Substitutions in a minibinder against EthD from Microbacterium

Target, the EthD protein (ethyl tert-butyl ether degradation) from an unclassified Microbacterium, possibly one domain of it: MSDTEVKGLLMVQMEVAPEDVAELDAWYWEEHIPERLACPGFLSARRFQMADGSPKFVALYELDGIGALETSEYRHVIENSTARTKAVGRMATITRVEYVELHDPAPQGEPAAP
Starting binder, a 64-residue minibinder: QSLPGYRIVEQRYFESKDGNLLRLQRLRDPDGSRDIYVIQHFERDANGRYRSSRERLIDLSELL

Here is the predicted structure of the unmutated complex.
């Protein structure tokens, strides 16, 4: 069962000026996360702030597989972003990385971690 | 040792198409009252050696 479906993860990191944190938070909860979770294959969304209090935030979207980022529904929301989403895009420095979950990483050995 | 008394309750690994790794850990504090999240990024340089950085995160999805 796990061998037939490999999970994906979409990581979106956004850094904003401190005065923009409230709007970033409101936009995420009010509009952006519901919009993403409505797309097929988006299983969950979690948001995080840096523990040191800096205005850098991470969203993690768990995906049914990396193919969730190839659906017509996902492409539609990306191509037809709202004015509010465009405004957030102008206020944030955004880093976006797509990942595939490693099903059994133990045999490959974990890279050294400082 | 960097987070004494915390225990790992979940650990998952992810790989980007560039071969970089992300380790996501969920840690539970000593009294079990809350969790924190740690992301470790492992980035491979041109010589095939990993450089890593670690970020401690507070889950905003569990506020309120």
């Amino acid at each position: 069962m796990s061998d037939t479906e490999v999970k994906g993860l979409l990581m979106v990191q956004m850094e904003v000026a401190p005065e923009d944190v409230a709007e970033l938070d409101a936009w995420y909860w009010e509009e952006h996360i519901p919009e993403r979770l409505a797309c097929p294959g988006f299983l969950s969304a979690r948001r995080f702030q840096m523990a040191d209090g800096s205005p850098k935030f991470v969203a993690l979207y768990e995906l049914d597989g990396i193919g969730a980022l190839e659906t017509s529904e996902y492409r539609h929301v990306i191509e037809n972003s709202t004015a509010r989403t465009k405004a957030v895009g102008r206020m944030a420095t955004i880093t976006r990385v797509e990942y595939v979950e490693l099903h059994d990483p133990a045999p490959q050995g974990e890279p050294a971690a400082p | 040792q960097s987070l004494p008394g915390y225990r790992i309750v979940e650990q998952r690994y992810f790989e980007s198409k560039d071969g970089n790794l992300l380790r996501l850990q969920r840690l539970r504090d000593p009294d079990g009252s809350r969790d924190i999240y740690v992301i470790q990024h492992f980035e491979r340089d041109a010589n095939g050696r990993y450089r890593s950085s670690r970020e401690r995160l507070i889950d905003l999805s569990e506020l309120l």

The target offers a broad patch built mostly from strands, with a helix beside it and a loop near its C-terminal end. The strands bring oily residues (L9, M11, F48, M50, F57, L60, V100) together with charged ones (R46, R47, K56, E62, E101). The helix adds W29 and I33, and the loop adds P105, E110 and P111.

The starting binder meets this patch mainly with its first and last strands. In the first, the backbones of Y13 and E15 hydrogen-bond to the target's L102 and V100, F14 covers L9, Y99, V100 and E101, and R12 forms salt bridges with E62 and E101. In the last, the backbones of R56, I58 and L60 pair with the target's A51, Q49 and R47.

Every pose and every effect on binding below is a structure model's expectation, not a measurement, and real binding may differ. All substitutions are in the binder, and each mutant is compared with the current lead, which at first is the starting design.

1. Had the designers chosen F42→Y/R56→K, would the binder be predicted to hold the target more firmly? No, about as firmly as before, so the starting design remains the current lead. Y42 lies against the target's P111 just as F42 did, and the backbone of K56 keeps the hydrogen bond to A51. Elsewhere, binder R23 loses its salt bridge with E110. Both substitutions are conservative, one aromatic for another and one positive charge for another, which probably explains the small effect.

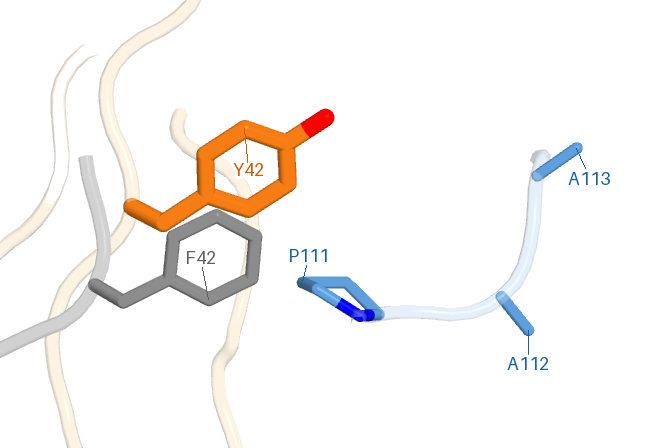
F42→Y in the binder, with the old side chain in gray, the new one in orange and the target's P111, A112 and A113 in blue. Dashes in these pictures mark polar contacts in a single prediction; the text follows the consensus of the predictions, so the two can differ.

2. Judge the F14→W/R23→K mutant: does predicted binding to the target drop? No, it holds steady, and the current lead is unchanged. W14 covers the same four target residues as F14: L9, Y99, V100 and E101. K23, however, has no lasting partner where R23 had a salt bridge with E110, and binder residues Y37 and D59 both lose their contacts with R46. A large aromatic seems to suit position 14 in either form.

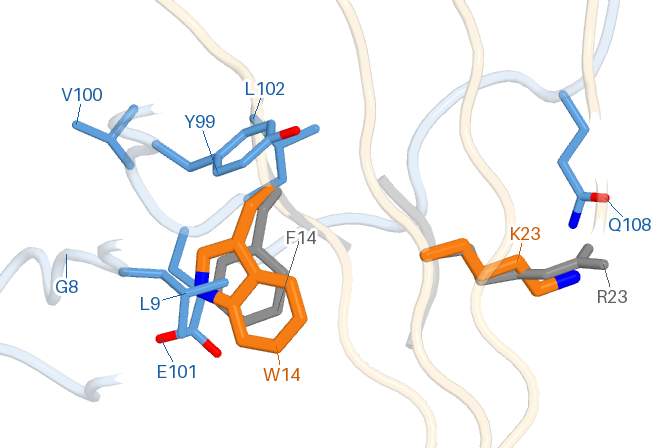
F14→W and R23→K in the binder, near the target's L9, Y99, V100 and E101.

3. Sort I58→L/S61→W into one of three bins: stronger binder, weaker binder, or no change. The prediction is no change, and the starting design still leads. L58 keeps the contacts of I58, a backbone hydrogen bond to Q49 and packing against A51. S61 had used its side chain to hydrogen-bond to the backbone of the target's R47; W61 gives that up and rests against W29 instead. One contact may simply have been traded for another.

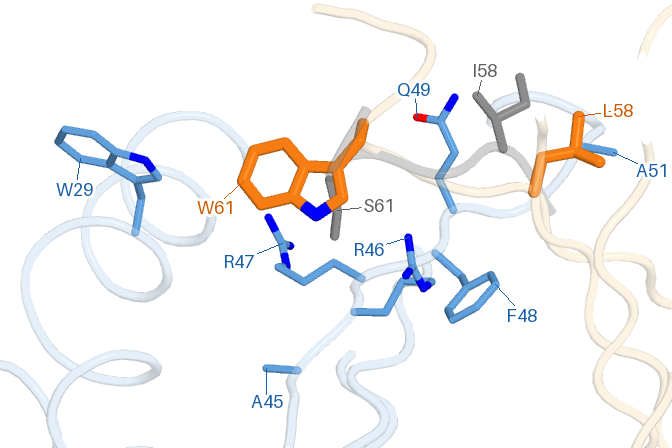
I58→L and S61→W in the binder, near the target's W29, R47, Q49 and A51.

4. Evaluate R56→Q/S61→L: better binder, worse binder, or equivalent? Better binder, by prediction, and this mutant becomes the current lead. L61 now lies over the target's R47, F48, Q49 and F57, and its backbone hydrogen-bonds to R47. Q56 gives up the backbone bond to A51, which neighboring L57 takes over, and gains a hydrogen bond to Q13 and contact with M50. Binder E10 also forms a salt bridge with R46. An oily side chain at 61 plausibly suits F48 and F57, but the two substitutions arrived together, so neither can claim the gain.

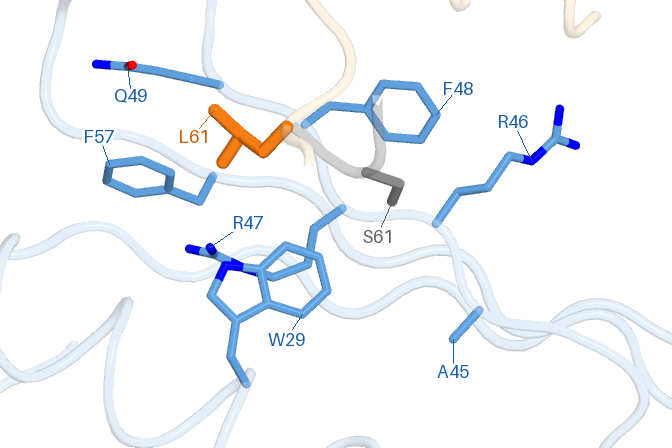
S61→L in the binder, near the target's R47, F48, Q49 and F57.

5. We are trying to decide which designs to keep, so may I ask whether the R54→I/E62→D mutant should bind the target worse than the current lead? Yes, worse, according to the model, so the lead with Q56 and L61 stays. R54 had sat near the target's K56, a like charge, while E62 only grazed W29; their replacements hold nothing steadily. The whole binder also settles differently, and E10 loses its salt bridge with R46. Removing a like charge might have been expected to help, so the contacts at these two positions do not explain the result.

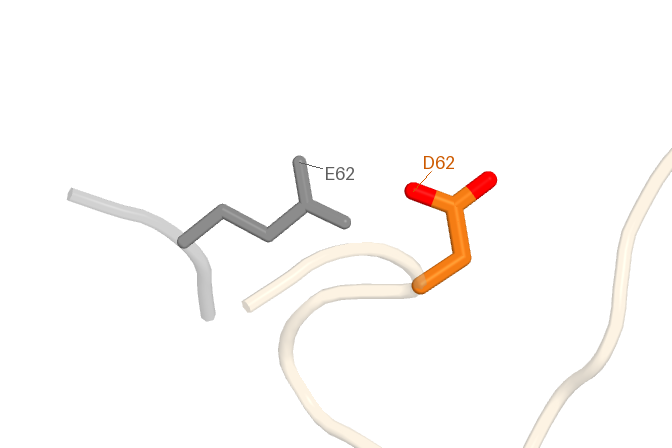
E62→D in the binder, with the old binder laid onto the new pose and no target residue close enough to be drawn.

6. In which direction does Y13→W/E62→Y push predicted binding? Upward, and this mutant replaces the current lead. W13 keeps the backbone hydrogen bond to L102 and still covers L102 and P105, though it loses the hydrogen bond Y13 made to E110. The change at 62 is larger: where E62 only brushed W29, Y62 lies against W29, I33 and R47, and its backbone hydrogen-bonds to R47. An aromatic ring probably suits this corner better than a negative charge, though the pair was not tested separately.

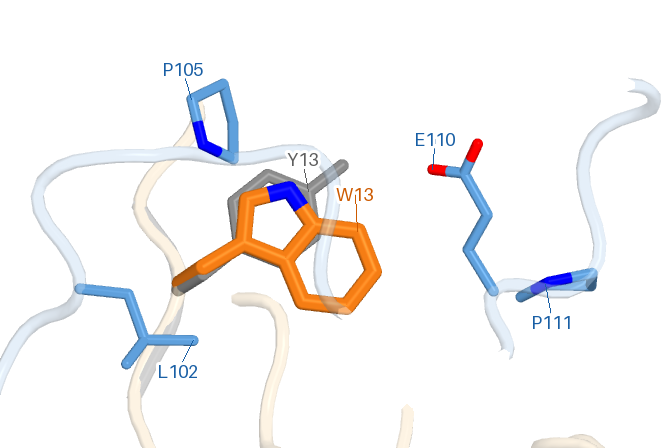
Y13→W in the binder, near the target's L102, P105, E110 and P111.

7. Had the designers chosen E15→M/Q25→R, would the binder be expected to hold on more firmly? No, about as firmly as before, and the lead with W13 and Y62 stays. M15 keeps both contacts of E15, the backbone hydrogen bond to V100 and packing against L102. R25 comes only lightly near E110, where Q25 had no steady contact. Since the backbone bond does not depend on the side chain, position 15 may well tolerate the swap.

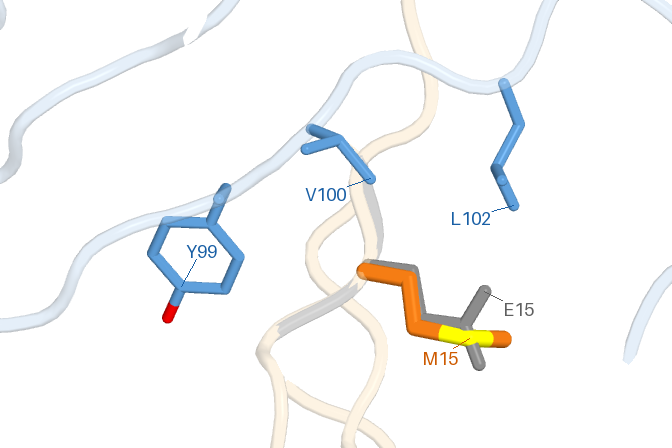
E15→M in the binder, near the target's Y99, V100 and L102.

8. Judge the Q25→R/L63→A mutant: does predicted binding drop? No, it holds steady, so nothing is carried forward. R25 finds no steady partner on the target. A63, much smaller than L63, still rests against R46, and the binder's L64 adds a contact with L37. The bulk of L63 therefore seems to matter little here.

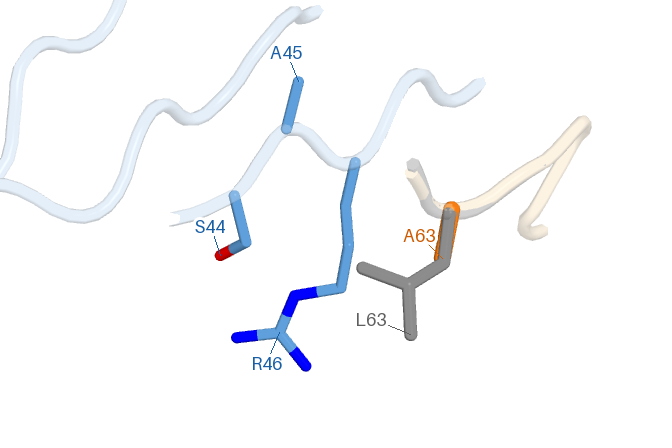
L63→A in the binder, near the target's S44, A45 and R46.

9. Sort Y50→H/I58→L into one of the same bins: stronger, weaker, or no change. No change is predicted, and the current lead stands. H50 loses the backbone hydrogen bond that Y50 made to G109. L58 stays against the target's F48 and M50 but exchanges Q49 for V58. Leucine and isoleucine are similar in size and oiliness, which probably makes them interchangeable here.

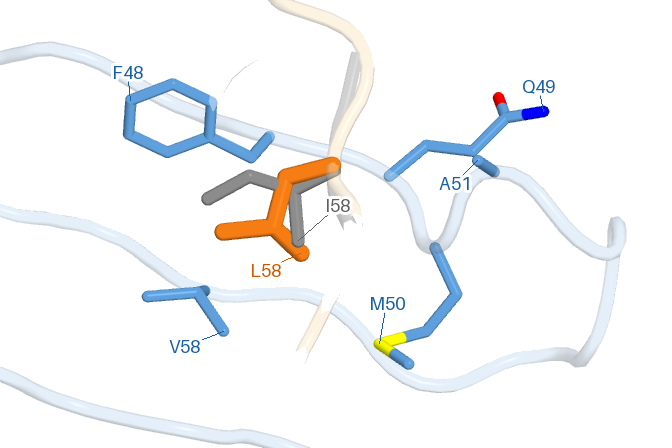
I58→L in the binder, near the target's F48, Q49, M50 and V58.

10. Evaluate Y6→W/S16→D: better binder, worse binder, or equivalent? Equivalent, by prediction, and the lead does not change. Position 6 sits in a loop that has no steady contact with the target, before or after. D16 keeps the contact S16 had with Y99 and adds one with V97. A residue that does not reach the target, like the one at 6, would be expected to have little direct effect.

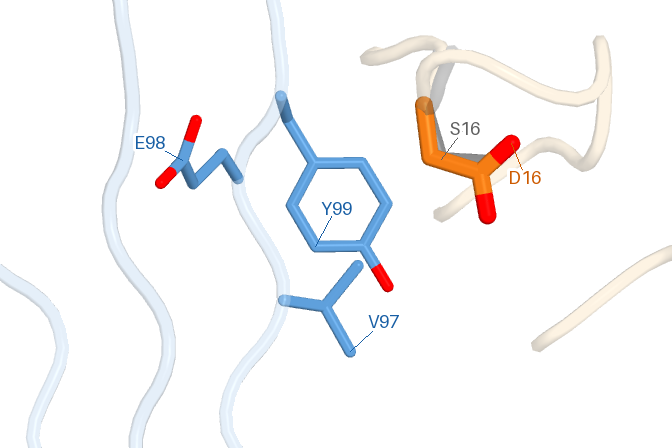
S16→D in the binder, near the target's V97, E98 and Y99.

11. Which designs are worth keeping? Should the E15→M/L22→I mutant bind the target worse than the current lead? No, about the same, the model suggests, and the lead is kept. M15 again holds V100 through its backbone and lies against L102, and I22 stays on Y99 as L22 did. Two contacts elsewhere disappear, W13 with P105 and H41 with M11. One oily side chain seems able to stand in for another at 22.

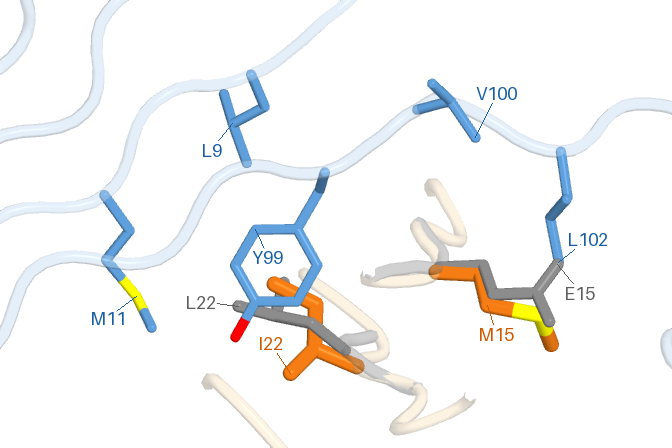
E15→M and L22→I in the binder, near the target's L9, M11, Y99, V100 and L102.

12. In which direction does N20→D/R44→L push predicted binding? Downward, so the current lead remains. Position 20 only skims Y99 in both versions, and position 44 has no steady contact in either. Yet the binder takes up a different placement, losing the salt bridge from E10 to R46 and the hydrogen bond from Q56 to Q13. The direct contacts at 20 and 44 do not say why.

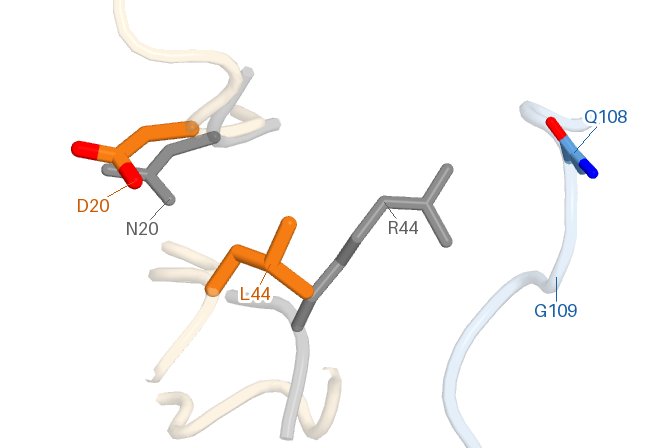
N20→D and R44→L in the binder, near the target's Q108 and G109.

13. Had the designers chosen Y37→M/Y62→N, would the binder be predicted to grip more firmly? No, far less firmly, and the current lead stays. M37 still touches F48, as Y37 did. N62 loses everything Y62 had: contact with W29, I33 and R47, and the backbone hydrogen bond to R47. The salt bridge from E10 to R46 goes too. Asparagine is small and polar, a likely poor substitute for an aromatic ring beside W29 and I33, but Y37→M cannot be cleared of a share.

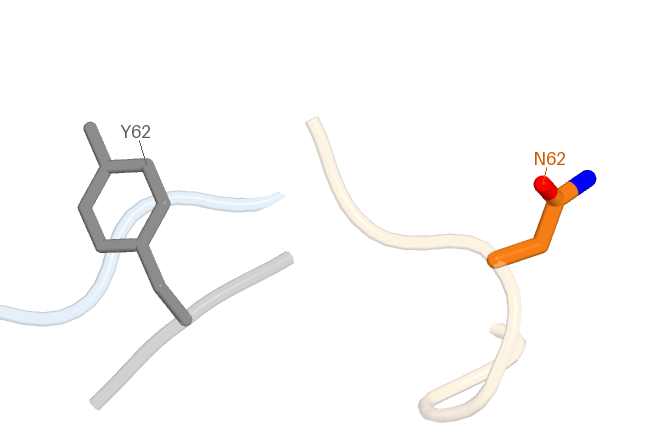
Y62→N in the binder, with the old binder laid onto the new pose and no target residue close enough to be drawn.

14. Judge the I58→T/L61→Q mutant: does predicted binding to the target drop? Yes, it drops, and the lead is kept. T58 gains a backbone hydrogen bond to Q49 but leaves F48 and M50. Q61 loses all that L61 held: R47, F48, Q49, F57 and the backbone bond to R47. The binder's placement shifts as well. Two oily side chains have become polar on an oily stretch of the target, which may be the cause, with the blame shared between them.

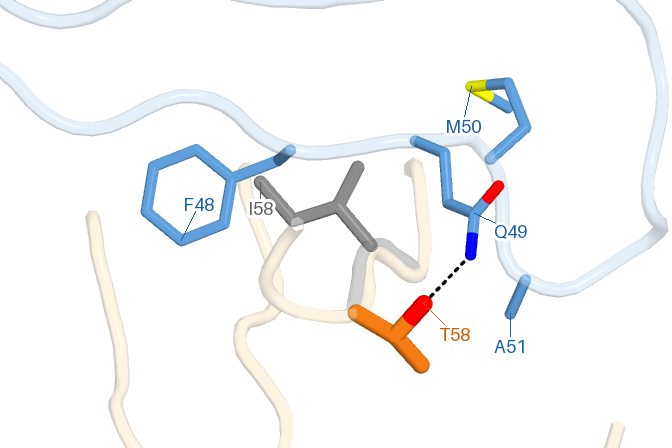
I58→T in the binder, near the target's F48, Q49, M50 and A51.

15. Sort L63→A/L64→Q: stronger binder, weaker binder, or no change? No change, by prediction, and the lead holds. A63 now only skims A45 and R46. Q64 stays against W29, adds L37, and keeps its backbone hydrogen bond to A45. The end of the last strand appears to tolerate less oily side chains, perhaps because that backbone bond survives.

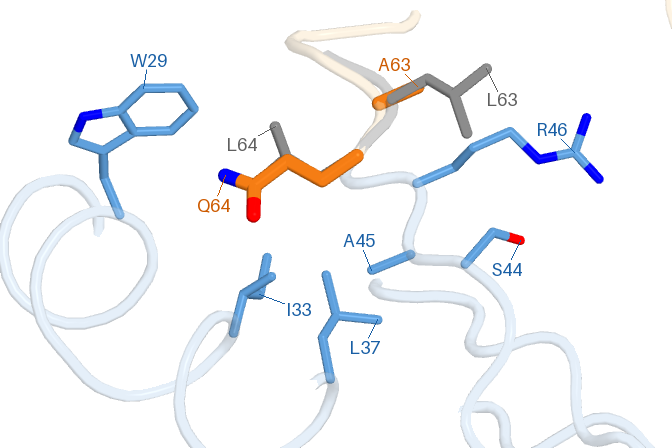
L63→A and L64→Q in the binder, near the target's W29, L37, A45 and R46.

16. Evaluate E15→I/L22→V: better binder, worse binder, or equivalent? Equivalent, the model expects, so the lead is unchanged. I15 keeps the backbone bond to V100 and the contact with L102, and V22 stays on Y99. Contact with M11 passes from the binder's H41 to its I39. Both new side chains are oily and keep the old partners, which fits the steady result.

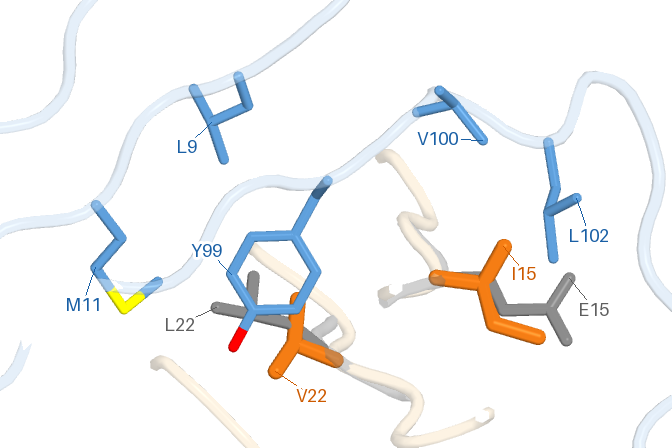
E15→I and L22→V in the binder, near the target's L9, M11, Y99, V100 and L102.

17. Should the S16→H/L61→D mutant bind the target worse than the current lead, and so be set aside? Yes, worse, by prediction, and the lead stays. H16 keeps Y99 and adds V97. D61 retains the backbone bond to R47 and even gains a salt bridge with it, but loses Q49 and F57, while Y62 loses I33. The new charge pair apparently does not repay the lost oily contact, though S16→H was not tested alone.

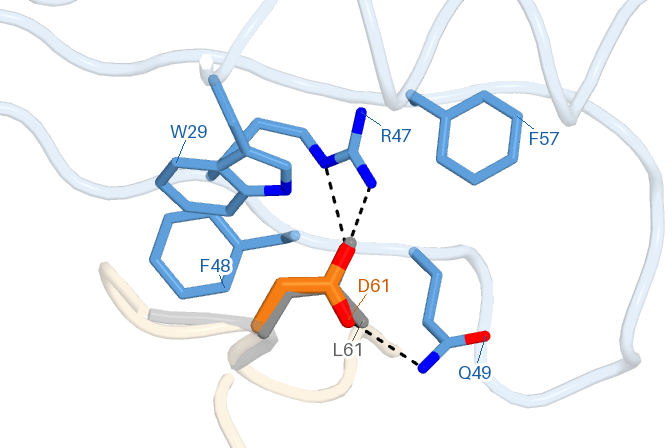
L61→D in the binder, near the target's W29, R47, F48, Q49 and F57.

18. In which direction does R12→I/L63→E push predicted binding? Nowhere; it stays put, and so does the lead. I12 gives up the salt bridges R12 made with E62 and E101, keeping only packing against E101. E63 still rests against R46. R12 had also sat close to R46, a like charge, so losing that repulsion may offset the lost salt bridges.

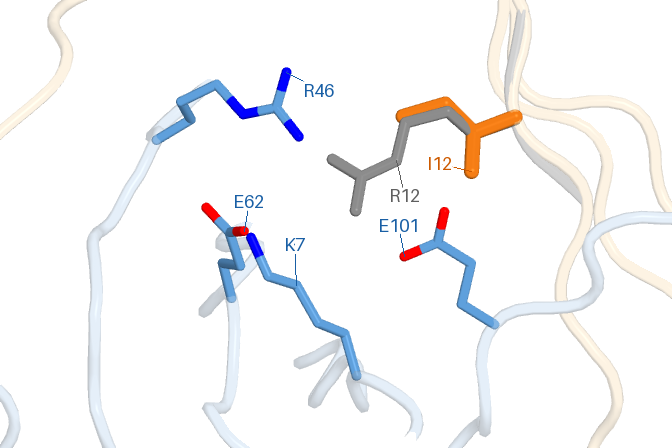
R12→I in the binder, near the target's K7, R46, E62 and E101.

19. Had the designers chosen E15→M/L64→Q, would the binder be expected to hold the target more firmly? No, about as firmly as before, and the current lead is kept. M15 retains V100 and L102. Q64 stays on W29, adds I33, and keeps the backbone bond to A45. With the old contacts all present at both positions, a steady prediction is unsurprising.

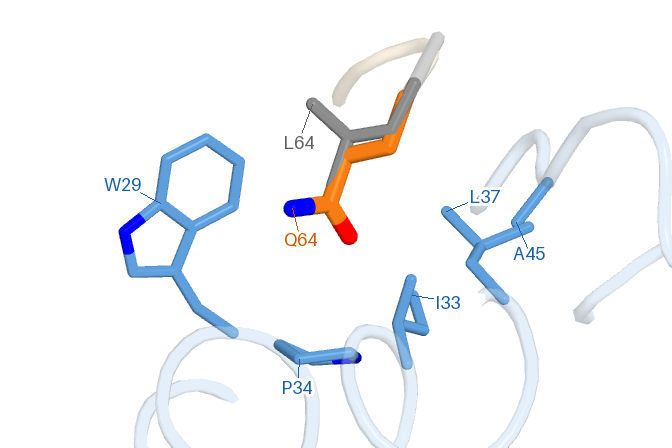
L64→Q in the binder, near the target's W29, I33, P34, L37 and A45.

The overall best is therefore the mutant from paragraph 6, which carries Y13→W, R56→Q, S61→L and E62→Y and is predicted to bind far better than the starting design.
Final binder: QSLPGYRIVEQRWFESKDGNLLRLQRLRDPDGSRDIYVIQHFERDANGRYRSSREQLIDLLYLL

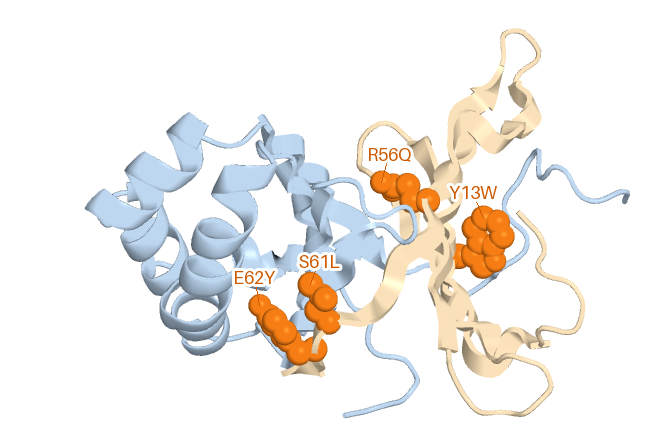
The whole final complex, with the target in pale blue, the binder in pale orange and the side chains that differ from the start as orange spheres.

What does this target want from a binder? The predictions favor two strands laid along it, one near V100 and L102 and the other near A45 to A51, held by backbone hydrogen bonds.

On the last strand, positions 61 and 62 look most sensitive. Position 61 favors an oily side chain, leucine in the best design, over R47, F48, Q49 and F57; both mutants with a polar or negatively charged residue there were predicted to be weaker. Position 62 favors an aromatic, tyrosine, beside W29 and I33; aspartate and asparagine both appeared in weaker mutants. Each of these substitutions had a partner, so the lessons are likely rather than proven. Position 58 accepts isoleucine or leucine, while threonine is doubtful.

On the first strand, position 14 takes phenylalanine or tryptophan, and tryptophan at 13 belongs to the best design. Position 15 is lenient: glutamate, methionine and isoleucine all keep the backbone bond to V100. Leucine, isoleucine and valine all serve at 22, and positions 63 and 64 tolerate change.

What should be avoided? Chiefly, polar replacements at 61 and small polar ones at 62. Care is also wise around 20, 44 and 54, where paired substitutions were predicted to weaken binding for reasons the contacts do not show.